Antibody Fv variants against an Rrf2 family regulator: residue-by-residue notes

The target is the Rrf2 family transcriptional regulator from Aeriscardovia aeriphila.

Target sequence: MRIGKPFENSVYVLLMLGSQVENKPVKSSVFSTLLGVSDSSLKKTLRRLVTAGFIQSSATRDGGYTLATPLEEITLGDVCRVMEGDPVVDIPHEDLASHIFSDSLHHSQSILNDALHDGADAFVEKLRKVKLSDLLISETGGELHCDWQDVLSNRDHPRRFDHRRFDSRA

Starting antibody Fv, heavy chain (HC) and light chain (LC), each numbered sequentially: VH: QVQLKQSDAELVKPGASVKISCKASGYDLDSQLAHWVKQKPEQGLDWIGYINLLLGRTKYNEKFKDKVTLTADKSSSTASMHLNSLTSEDSAVYFCKREYDGIDYWGQGTTLTVSS VL: DILMTQSHKFMSTSVGDRVSITCKASQDKPFNLAWYQQKPGRSPKVLIYSATVRFTGVPDRFTGSGSGTDFTLTISNVQSEDLTDYFCQQSLNHRYTFGVGTKLELK

This is the structural model for those sequences.
Amino acid sequence: MRIGKPFENSVYVLLMLGSQVENKPVKSSVFSTLLGVSDSSLKKTLRRLVTAGFIQSSATRDGGYTLATPLEEITLGDVCRVMEGDPVVDIPHEDLASHIFSDSLHHSQSILNDALHDGADAFVEKLRKVKLSDLLISETGGELHCDWQDVLSNRDHPRRFDHRRFDSRA
Amino acid sequence: QVQLKQSDAELVKPGASVKISCKASGYDLDSQLAHWVKQKPEQGLDWIGYINLLLGRTKYNEKFKDKVTLTADKSSSTASMHLNSLTSEDSAVYFCKREYDGIDYWGQGTTLTVSS
Amino acid sequence: DILMTQSHKFMSTSVGDRVSITCKASQDKPFNLAWYQQKPGRSPKVLIYSATVRFTGVPDRFTGSGSGTDFTLTISNVQSEDLTDYFCQQSLNHRYTFGVGTKLELK
Repeated sequence: MRIGKPFENSVYVLLMLGSQVENKPVKSSVFSTLLGVSDSSLKKTLRRLVTAGFIQSSATRDGGYTLATPLEEITLGDVCRVMEGDPVVDIPHEDLASHIFSDSLHHSQSILNDALHDGADAFVEKLRKVKLSDLLISETGGELHCDWQDVLSNRDHPRRFDHRRFDSRA
Repeated sequence: QVQLKQSDAELVKPGASVKISCKASGYDLDSQLAHWVKQKPEQGLDWIGYINLLLGRTKYNEKFKDKVTLTADKSSSTASMHLNSLTSEDSAVYFCKREYDGIDYWGQGTTLTVSS
Repeated sequence: DILMTQSHKFMSTSVGDRVSITCKASQDKPFNLAWYQQKPGRSPKVLIYSATVRFTGVPDRFTGSGSGTDFTLTISNVQSEDLTDYFCQQSLNHRYTFGVGTKLELK
């Protein structure tokens, strides 16, 4: 079981969309620039989030991506399953071990298999307890909102940044 | 080639329950929504809801939330719709709809007739 | 929810004519506005998606236009097989709403 860049990038994309003011569309170029990822990798990630129903894309001139499922309804476990699949441990060819070590290892293989599956289930269960909305709560208790095009523009035309640039609002 | 096959037409009595199924073939369905739509004769379409076959997440039109339960079996690529406490108002054609790679796929429709 | 209104339930036309079917959203920016054709006893068939994009295999005589809240399906050079039902759909947040449909009939 391996957690890679697709999972991490998916979480960031969803958080960026959940913090986008008025759910205004965010173009893929904004994501690729701010996350520092290739267009091909990002396109694959966005595609999976679209087919999962978490985001929607539009082909219009003013198009882009919007959040289609509220962040309080998405868990890290959900994102993990969408991006990495079920955390299965596939132990190849148990009969090979019997071929080498005789049948006395069948009980030991069962203990090993059960431990690995229990570990994988526990990993997913921990992730299911974290809603993506939990990751946007500021230290002041407010929700973070911004316009990511403005964030991108400030990177391209440096000004003094305030660390509280993601101001909460009602 | 993607095909959505729905279960056969049903004739049932008022007060009964029914299960309408929709099975997809021809591609991997791990991350896809299955939508359900109701159409009464000579009337428009009503969106019932969707289920995510991978995650089990459901969303319902408020109009149908007490009538309908959506389920999925990922291993058989089958989405199912359960309708309870049937009345004559439930007589309609029911469609499943799925999207794959930007393309709409509709089942052939399942006619439900509720008659005493 | 975004209500989709088709102001004409019936429209009369002749083979060879140009006809325009309208659909209006109750709120700004319905998502992925689609146009469907449905023949009696059959499943809906997509003609247009994203308001203006013709689906593969759909004849050039079908054209989608509009933006914001106002959308139009135009059928140029109407054929006899075009005399059936048409409706719009939007899918914001994967919640579908449909126009009630417009039946295109022979004048």

Everything below, the structures as well as the changes in binding, was computed by a model that scores predicted interfaces, and nothing was measured.

1. The first variant changed HC arginine 57 to glutamate and LC phenylalanine 31 to methionine. Arg57, in CDR-H2, formed salt bridges with the target's Glu73 and Asp78, and its side chain hydrogen-bonded to the backbone of Glu73. Phe31, in CDR-L1, lay against target residues Gln56, Ser57 and Ser58. Predicted affinity fell sharply, so the starting design remained the best design so far. The model found no reliable placement for the variant, so its new contacts can't be read. A likely factor is charge: Glu57 would put a negative side chain near two target acids. The part played by Met31 is not separable here.

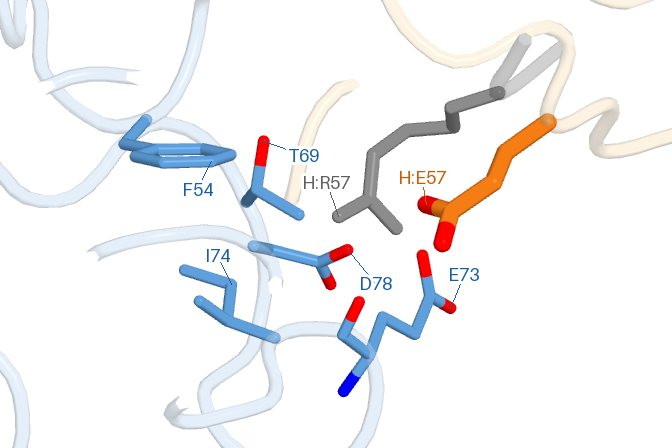
Close-up of HC arginine 57 to glutamate, with the old side chain in gray, the new one in orange and target residues including Glu73 and Asp78 in blue. Only one of the repeated predictions is pictured each time, with dashes for its possible hydrogen bonds; the text goes by what most predictions agree on, which may be fewer bonds.

2. Next came HC asparagine 52 to leucine with LC serine 91 to threonine, again on the starting design. The Asn52 side chain, in CDR-H2, hydrogen-bonded to the backbone of the target's Ala52, while Ser91, in CDR-L3, used its own backbone to hydrogen-bond to target Gln56. The pair was computed to be strongly unfavorable and was dropped. Leu52 still rested against Ala52 but can't form a side-chain hydrogen bond, and Thr91 kept only a glancing contact with Gln56. Losing polar contacts on both chains probably hurt, though the two losses can't be ranked.

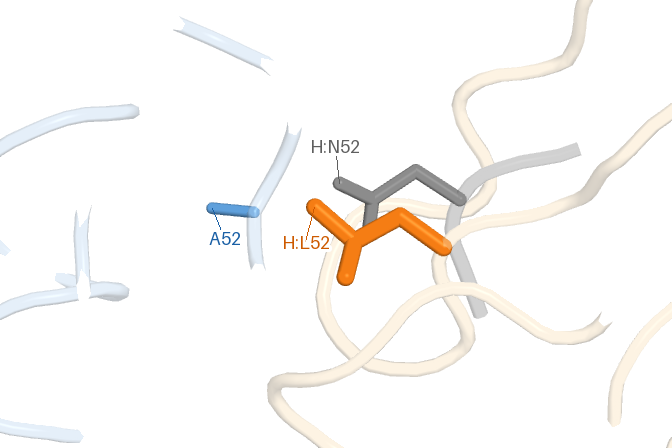
Close-up of HC asparagine 52 to leucine, beside target residue Ala52.

3. This variant took HC aspartate 101 to phenylalanine and LC leucine 92 to phenylalanine. Asp101, in CDR-H3, made a salt bridge with the target's Arg47; Leu92, in CDR-L3, only grazed Gln56. The two substitutions together were predicted to be highly deleterious, leaving the starting design in place. No trustworthy binding arrangement came out, so the new contacts are unknown. Phenylalanine carries no charge to pair with Arg47, which may be part of the reason.

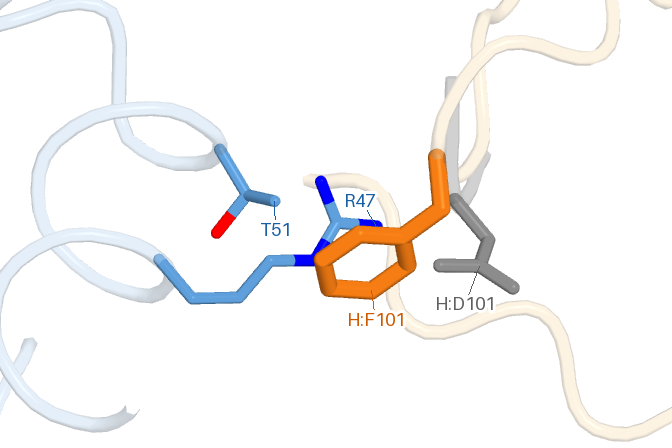
Close-up of HC aspartate 101 to phenylalanine, the variant laid onto the earlier design's pose, with target residues Arg47 and Thr51.

4. Two neighbors in CDR-H2 changed together: HC leucine 55 to valine and HC arginine 57 to leucine. Leu55 sat against target residues Phe54, Asp78, Arg81 and Val82, and Arg57 had the charged contacts with Glu73 and Asp78 described above. The result was predicted to be neutral, and the variant was not carried forward. Val55 kept contact only with Asp78, and Leu57 lightly brushed Phe54, Thr69 and Glu73. These thinner contacts don't explain why the modelled interaction held up.

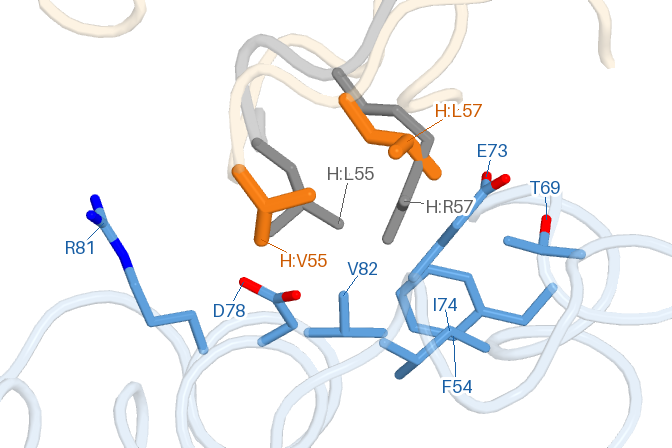
Close-up of HC leucine 55 to valine and HC arginine 57 to leucine, with target residues including Phe54, Glu73, Asp78 and Arg81.

5. Here HC serine 31 became aspartate and HC leucine 55 became lysine. Ser31, in CDR-H1, made slight contact with the target's Thr51, and Leu55 filled the patch formed by Phe54, Asp78, Arg81 and Val82. The modelled interaction got much weaker, and the starting design stayed ahead. The model gave no dependable position for either new side chain. Lysine's charge may suit a partly nonpolar patch poorly, but the pair does not isolate it from Asp31.

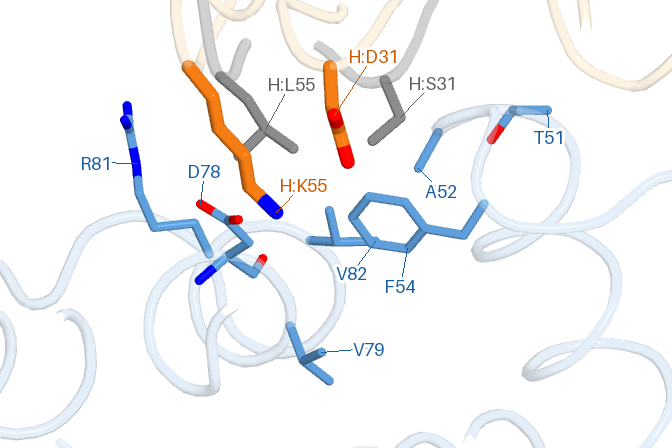
Close-up of HC leucine 55 to lysine and HC serine 31 to aspartate, the variant laid onto the earlier design's pose, with target residues including Thr51, Phe54, Asp78 and Arg81.

6. HC aspartate 101 was changed again, this time to glycine, alongside LC leucine 92 to isoleucine. As before, Asp101 held a salt bridge with target Arg47 and Leu92 made only marginal contact with Gln56. This was predicted to impair binding badly, and the substitutions were discarded. Gly101 had no lasting contact with the target, whereas Ile92 touched Gln56 about as lightly as leucine had. The lost charge pairing with Arg47 is the more visible change, and a plausible cause.

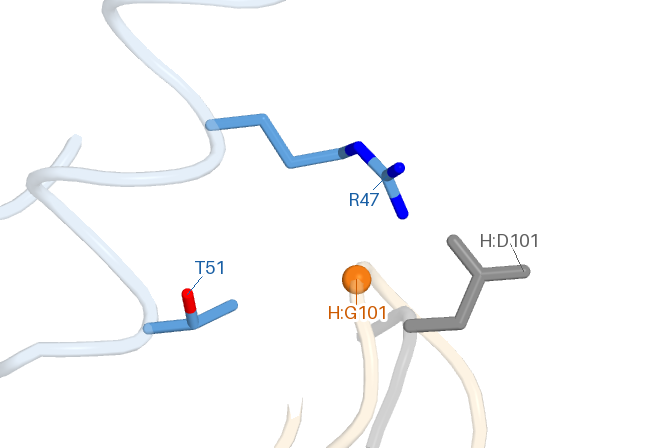
Close-up of HC aspartate 101 to glycine, with target residues Arg47 and Thr51.

7. The seventh variant combined HC glycine 102 to tyrosine with LC histidine 94 to asparagine. Gly102, in CDR-H3, scarcely met the target's Arg47; His94, in CDR-L3, lay against Gly53 and Gln56. Predicted affinity rose, and both substitutions were carried forward in the new best design so far. Tyr102 hydrogen-bonded to Ser57 and rested on Ala59. Asn94 hydrogen-bonded to Gln56 and to the backbone of Gly53. Elsewhere, HC Tyr100 gained a hydrogen bond to Arg47, and LC Tyr49 and Ser50 reached Ala59. The added polar and packing contacts probably helped, but credit can't be divided between the two edits.

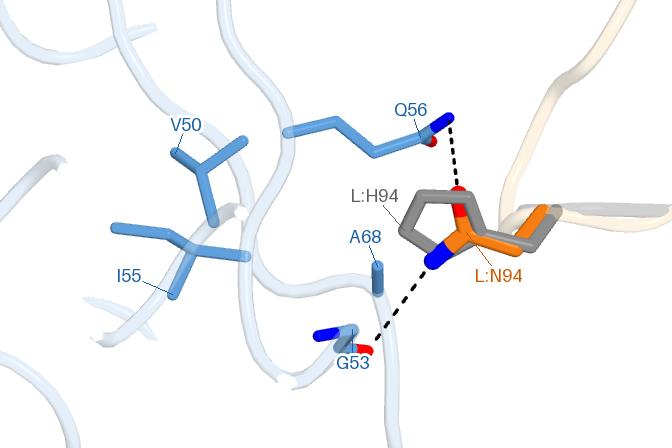
Close-up of LC histidine 94 to asparagine, with target residues including Gly53 and Gln56.

8. On that new design, HC glutamine 32 was changed to leucine and HC tyrosine 102 to serine. Gln32, in CDR-H1, shared a backbone-to-backbone hydrogen bond with target Thr51 and lay against Thr51 and Ala52; Tyr102 had its contacts with Ser57 and Ala59. The pair was computed to be neutral, so the best design so far was unchanged. Leu32 kept all of glutamine's listed contacts, plausibly because the hydrogen bond there does not need a polar side chain. Ser102 had no steady contact, and the LC contacts with Ala59 disappeared; why that carried no predicted cost is unclear.

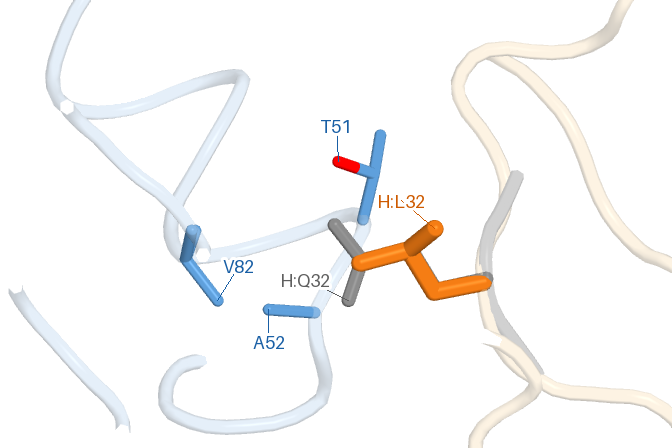
Close-up of HC glutamine 32 to leucine, with target residues Thr51, Ala52 and Val82.

9. HC leucine 54 to tryptophan and HC leucine 55 to glutamate were tried side by side in CDR-H2. Leu54 hydrogen-bonded through its backbone to the target's Arg81 and packed against Arg81 and Val82, next to Leu55's patch of Phe54, Asp78, Arg81 and Val82. Predicted affinity dropped steeply, and neither substitution was kept. The predicted arrangement was too uncertain to assign contacts. Tryptophan's bulk and glutamate's charge near Asp78 are both possible causes.

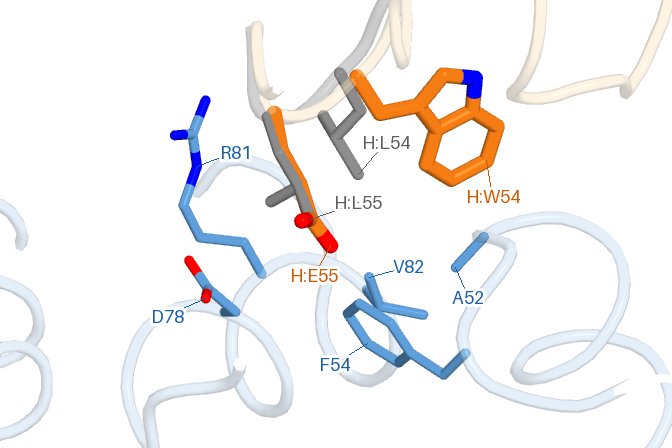
Close-up of HC leucine 55 to glutamate and HC leucine 54 to tryptophan, the variant laid onto the earlier design's pose, with target residues including Phe54, Asp78, Arg81 and Val82.

10. This variant paired HC glutamine 32 to valine with HC tyrosine 102 to leucine. Gln32 again offered its backbone hydrogen bond to Thr51 and contact with Ala52, and Tyr102 its hydrogen bond to Ser57 and contact with Ala59. The combination was predicted to be deleterious, so the design with Tyr102 and LC Asn94 stood. Val32 touched only Thr51, without the backbone hydrogen bond, and Leu102 had no steady contact. Loss of that hydrogen bond may have contributed, since Leu32 had retained it in a neutral variant.

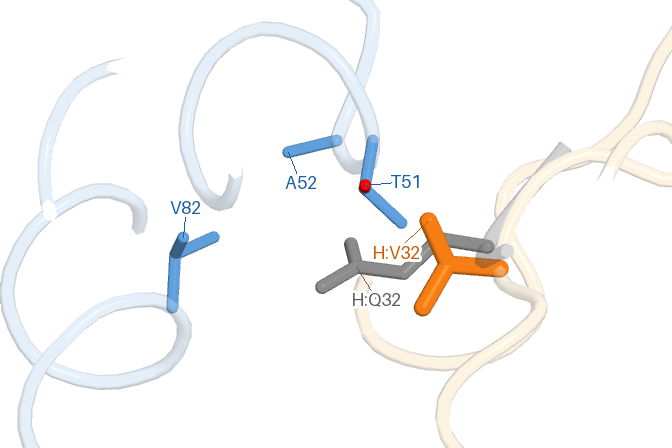
Close-up of HC glutamine 32 to valine, with target residues Thr51, Ala52 and Val82.

11. HC tyrosine 102 to leucine returned, now with LC phenylalanine 31 to glycine. Tyr102 bonded to Ser57 and met Ala59, while Phe31 lay on Gln56 and Ser57. Binding was predicted to be essentially unchanged, and the earlier design was retained. Leu102 found no steady partner, and Gly31 only skimmed Ser58 and Ala59. LC Asn93 gained a hydrogen bond to Gln56, which may have offset some of the losses, among them HC Tyr100's bond to Arg47.

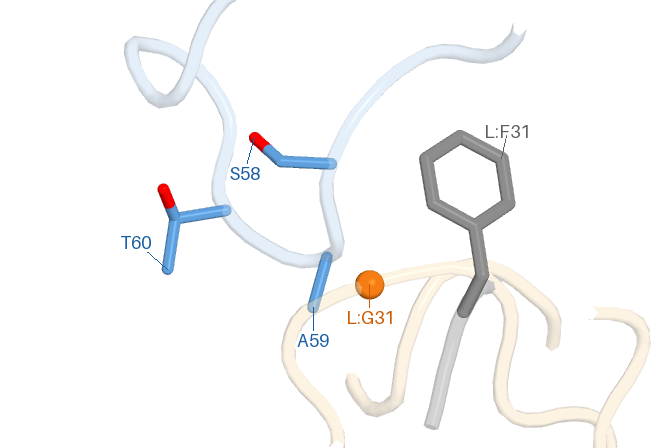
Close-up of LC phenylalanine 31 to glycine, the old binder laid onto the new pose, with target residues Ser58, Ala59 and Thr60.

12. The next pair was HC arginine 57 to asparagine and HC tyrosine 102 to tryptophan. In the best design so far, Arg57 bridged to Asp78 and hydrogen-bonded to the backbone of Glu73; Tyr102 contacted Ser57 and Ala59. The modelled interaction got neither clearly stronger nor weaker, and the variant was set aside. Asn57 made only faint contact with Glu73 and Asp78, while Trp102 rested against Ser58 and Ala59. Tryptophan's large aromatic surface may have compensated for lost polar contacts.

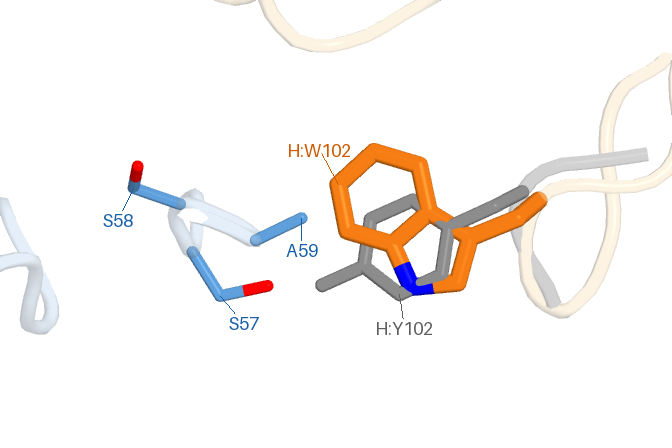
Close-up of HC tyrosine 102 to tryptophan, with target residues Ser57, Ser58 and Ala59.

13. HC arginine 57 to lysine was joined by LC phenylalanine 31 to threonine. Arg57 had its salt bridge to Asp78 and bond to the Glu73 backbone, and Phe31 its contact with Gln56 and Ser57. This was predicted to be neutral and was not adopted. Lys57 reproduced both arginine contacts, as expected from its positive charge. Thr31 had no steady contact, and LC hydrogen bonds from Ser50, Ser91 and Asn94 were lost, with no evident reason for the lack of a penalty.

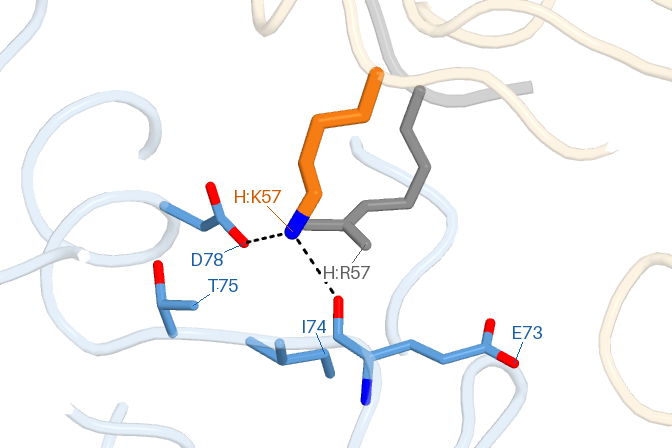
Close-up of HC arginine 57 to lysine, with target residues including Glu73 and Asp78.

14. HC leucine 55 to tyrosine was combined with HC tyrosine 102 to leucine. Leu55 occupied the Phe54, Asp78, Arg81 and Val82 patch, and Tyr102 the Ser57 and Ala59 area. The pair was computed to be severely unfavorable, and nothing was carried over. No believable placement emerged. Because Leu102 had been milder in two other pairs, suspicion falls on Tyr55, whose size and polarity may not fit that patch.

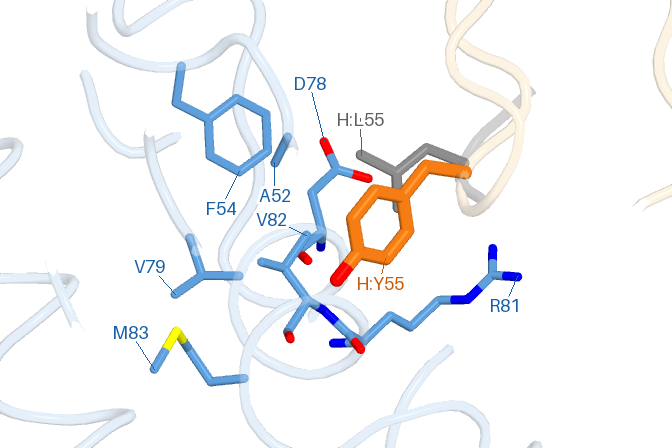
Close-up of HC leucine 55 to tyrosine, the variant laid onto the earlier design's pose, with target residues including Phe54, Asp78, Arg81 and Val82.

15. HC arginine 57 to lysine was tested once more, with HC glutamate 99 to lysine. Arg57 held Asp78 and the Glu73 backbone; Glu99, in CDR-H3, had no steady target contact. The change was predicted to improve binding, and both lysines entered the new best design so far. Lys57 kept arginine's contacts and also lay against Asp78. Lys99 touched nothing steadily. HC Asp30 came to rest on Thr51, but Tyr100's bond to Arg47 and the LC contacts with Ala59 were lost. The contacts don't account for the gain. Lys57 had been neutral beside Thr31, which hints at a role for Lys99 without proving it.

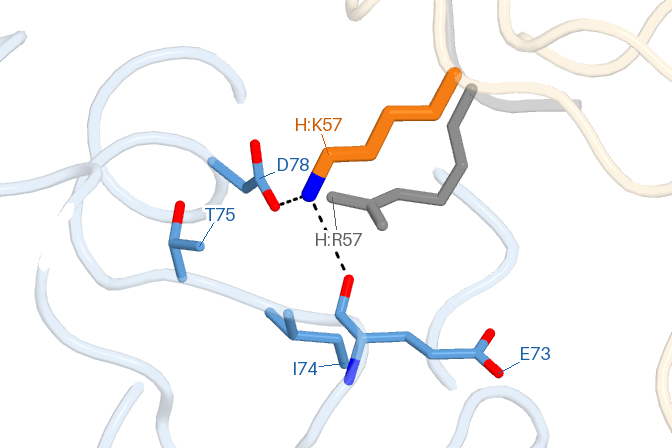
Close-up of HC arginine 57 to lysine in the variant that also carries HC glutamate 99 to lysine, with target residues including Glu73 and Asp78.

16. The last variant placed HC leucine 55 to tyrosine together with LC asparagine 93 to tyrosine. Leu55 still covered Phe54, Asp78, Arg81 and Val82, and Asn93, in CDR-L3, hydrogen-bonded through its backbone to Gln56. Predicted affinity collapsed, and the two-lysine design was kept. The placement was again unreliable. A larger, more polar side chain at 55 is a reasonable suspect, although Tyr93 may share the blame.

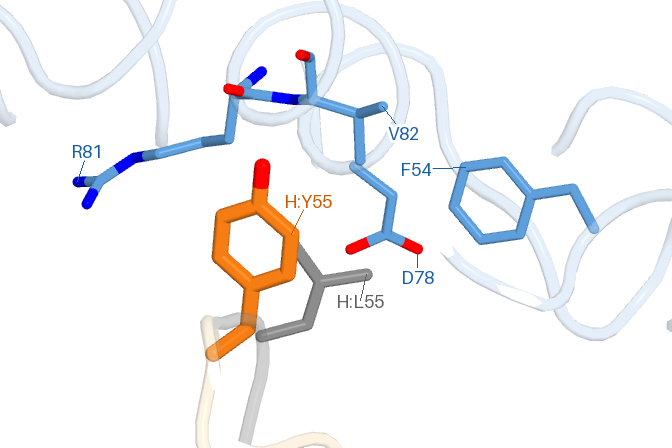
Close-up of HC leucine 55 to tyrosine, with target residues Phe54, Asp78, Arg81 and Val82.

The overall best was therefore the design from variant 15, which carries HC Lys57, Lys99 and Tyr102 and LC Asn94. Its predicted affinity is far above that of the starting design.

Final antibody Fv, HC and LC: VH: QVQLKQSDAELVKPGASVKISCKASGYDLDSQLAHWVKQKPEQGLDWIGYINLLLGKTKYNEKFKDKVTLTADKSSSTASMHLNSLTSEDSAVYFCKRKYDYIDYWGQGTTLTVSS VL: DILMTQSHKFMSTSVGDRVSITCKASQDKPFNLAWYQQKPGRSPKVLIYSATVRFTGVPDRFTGSGSGTDFTLTISNVQSEDLTDYFCQQSLNNRYTFGVGTKLELK

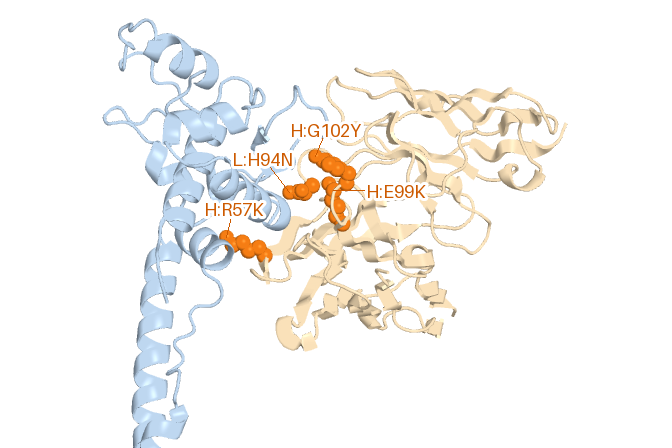
The whole final complex, target in pale blue and binder in pale orange, with the side chains that differ from the start shown as orange spheres.

What the predictions favor against this target is a CDR-H2 that is nonpolar at its tip and positive beside it. HC 55 should stay leucine: valine was tolerated in one pair, while every pair with lysine, glutamate or tyrosine failed badly. HC 54 also makes nonpolar contact, but tryptophan there was tested only beside Glu55. At HC 57, lysine or arginine suits the target's Glu73 and Asp78. Leucine and asparagine were neutral in pairs, so the charge may not be essential, but glutamate is best avoided. HC Asn52 is worth keeping for its bond to the Ala52 backbone.

An acid facing target Arg47 also looks valuable. Both pairs that removed Asp101 from the starting design did much worse, and in the final model HC Asp30 makes that salt bridge. HC 32 works through its backbone, so leucine may be acceptable and valine riskier. Tyrosine at HC 102 offers hydrogen bonds and packing near Ser57, Ser58 and Ala59, yet its replacements were often neutral, so it looks helpful rather than indispensable. On the LC, Asn94 arrived with Tyr102 in an improved design, Ser91 and Asn93 supply backbone bonds to Gln56, and Phe31 seems replaceable. Lys99 is favored, for reasons the contacts don't show.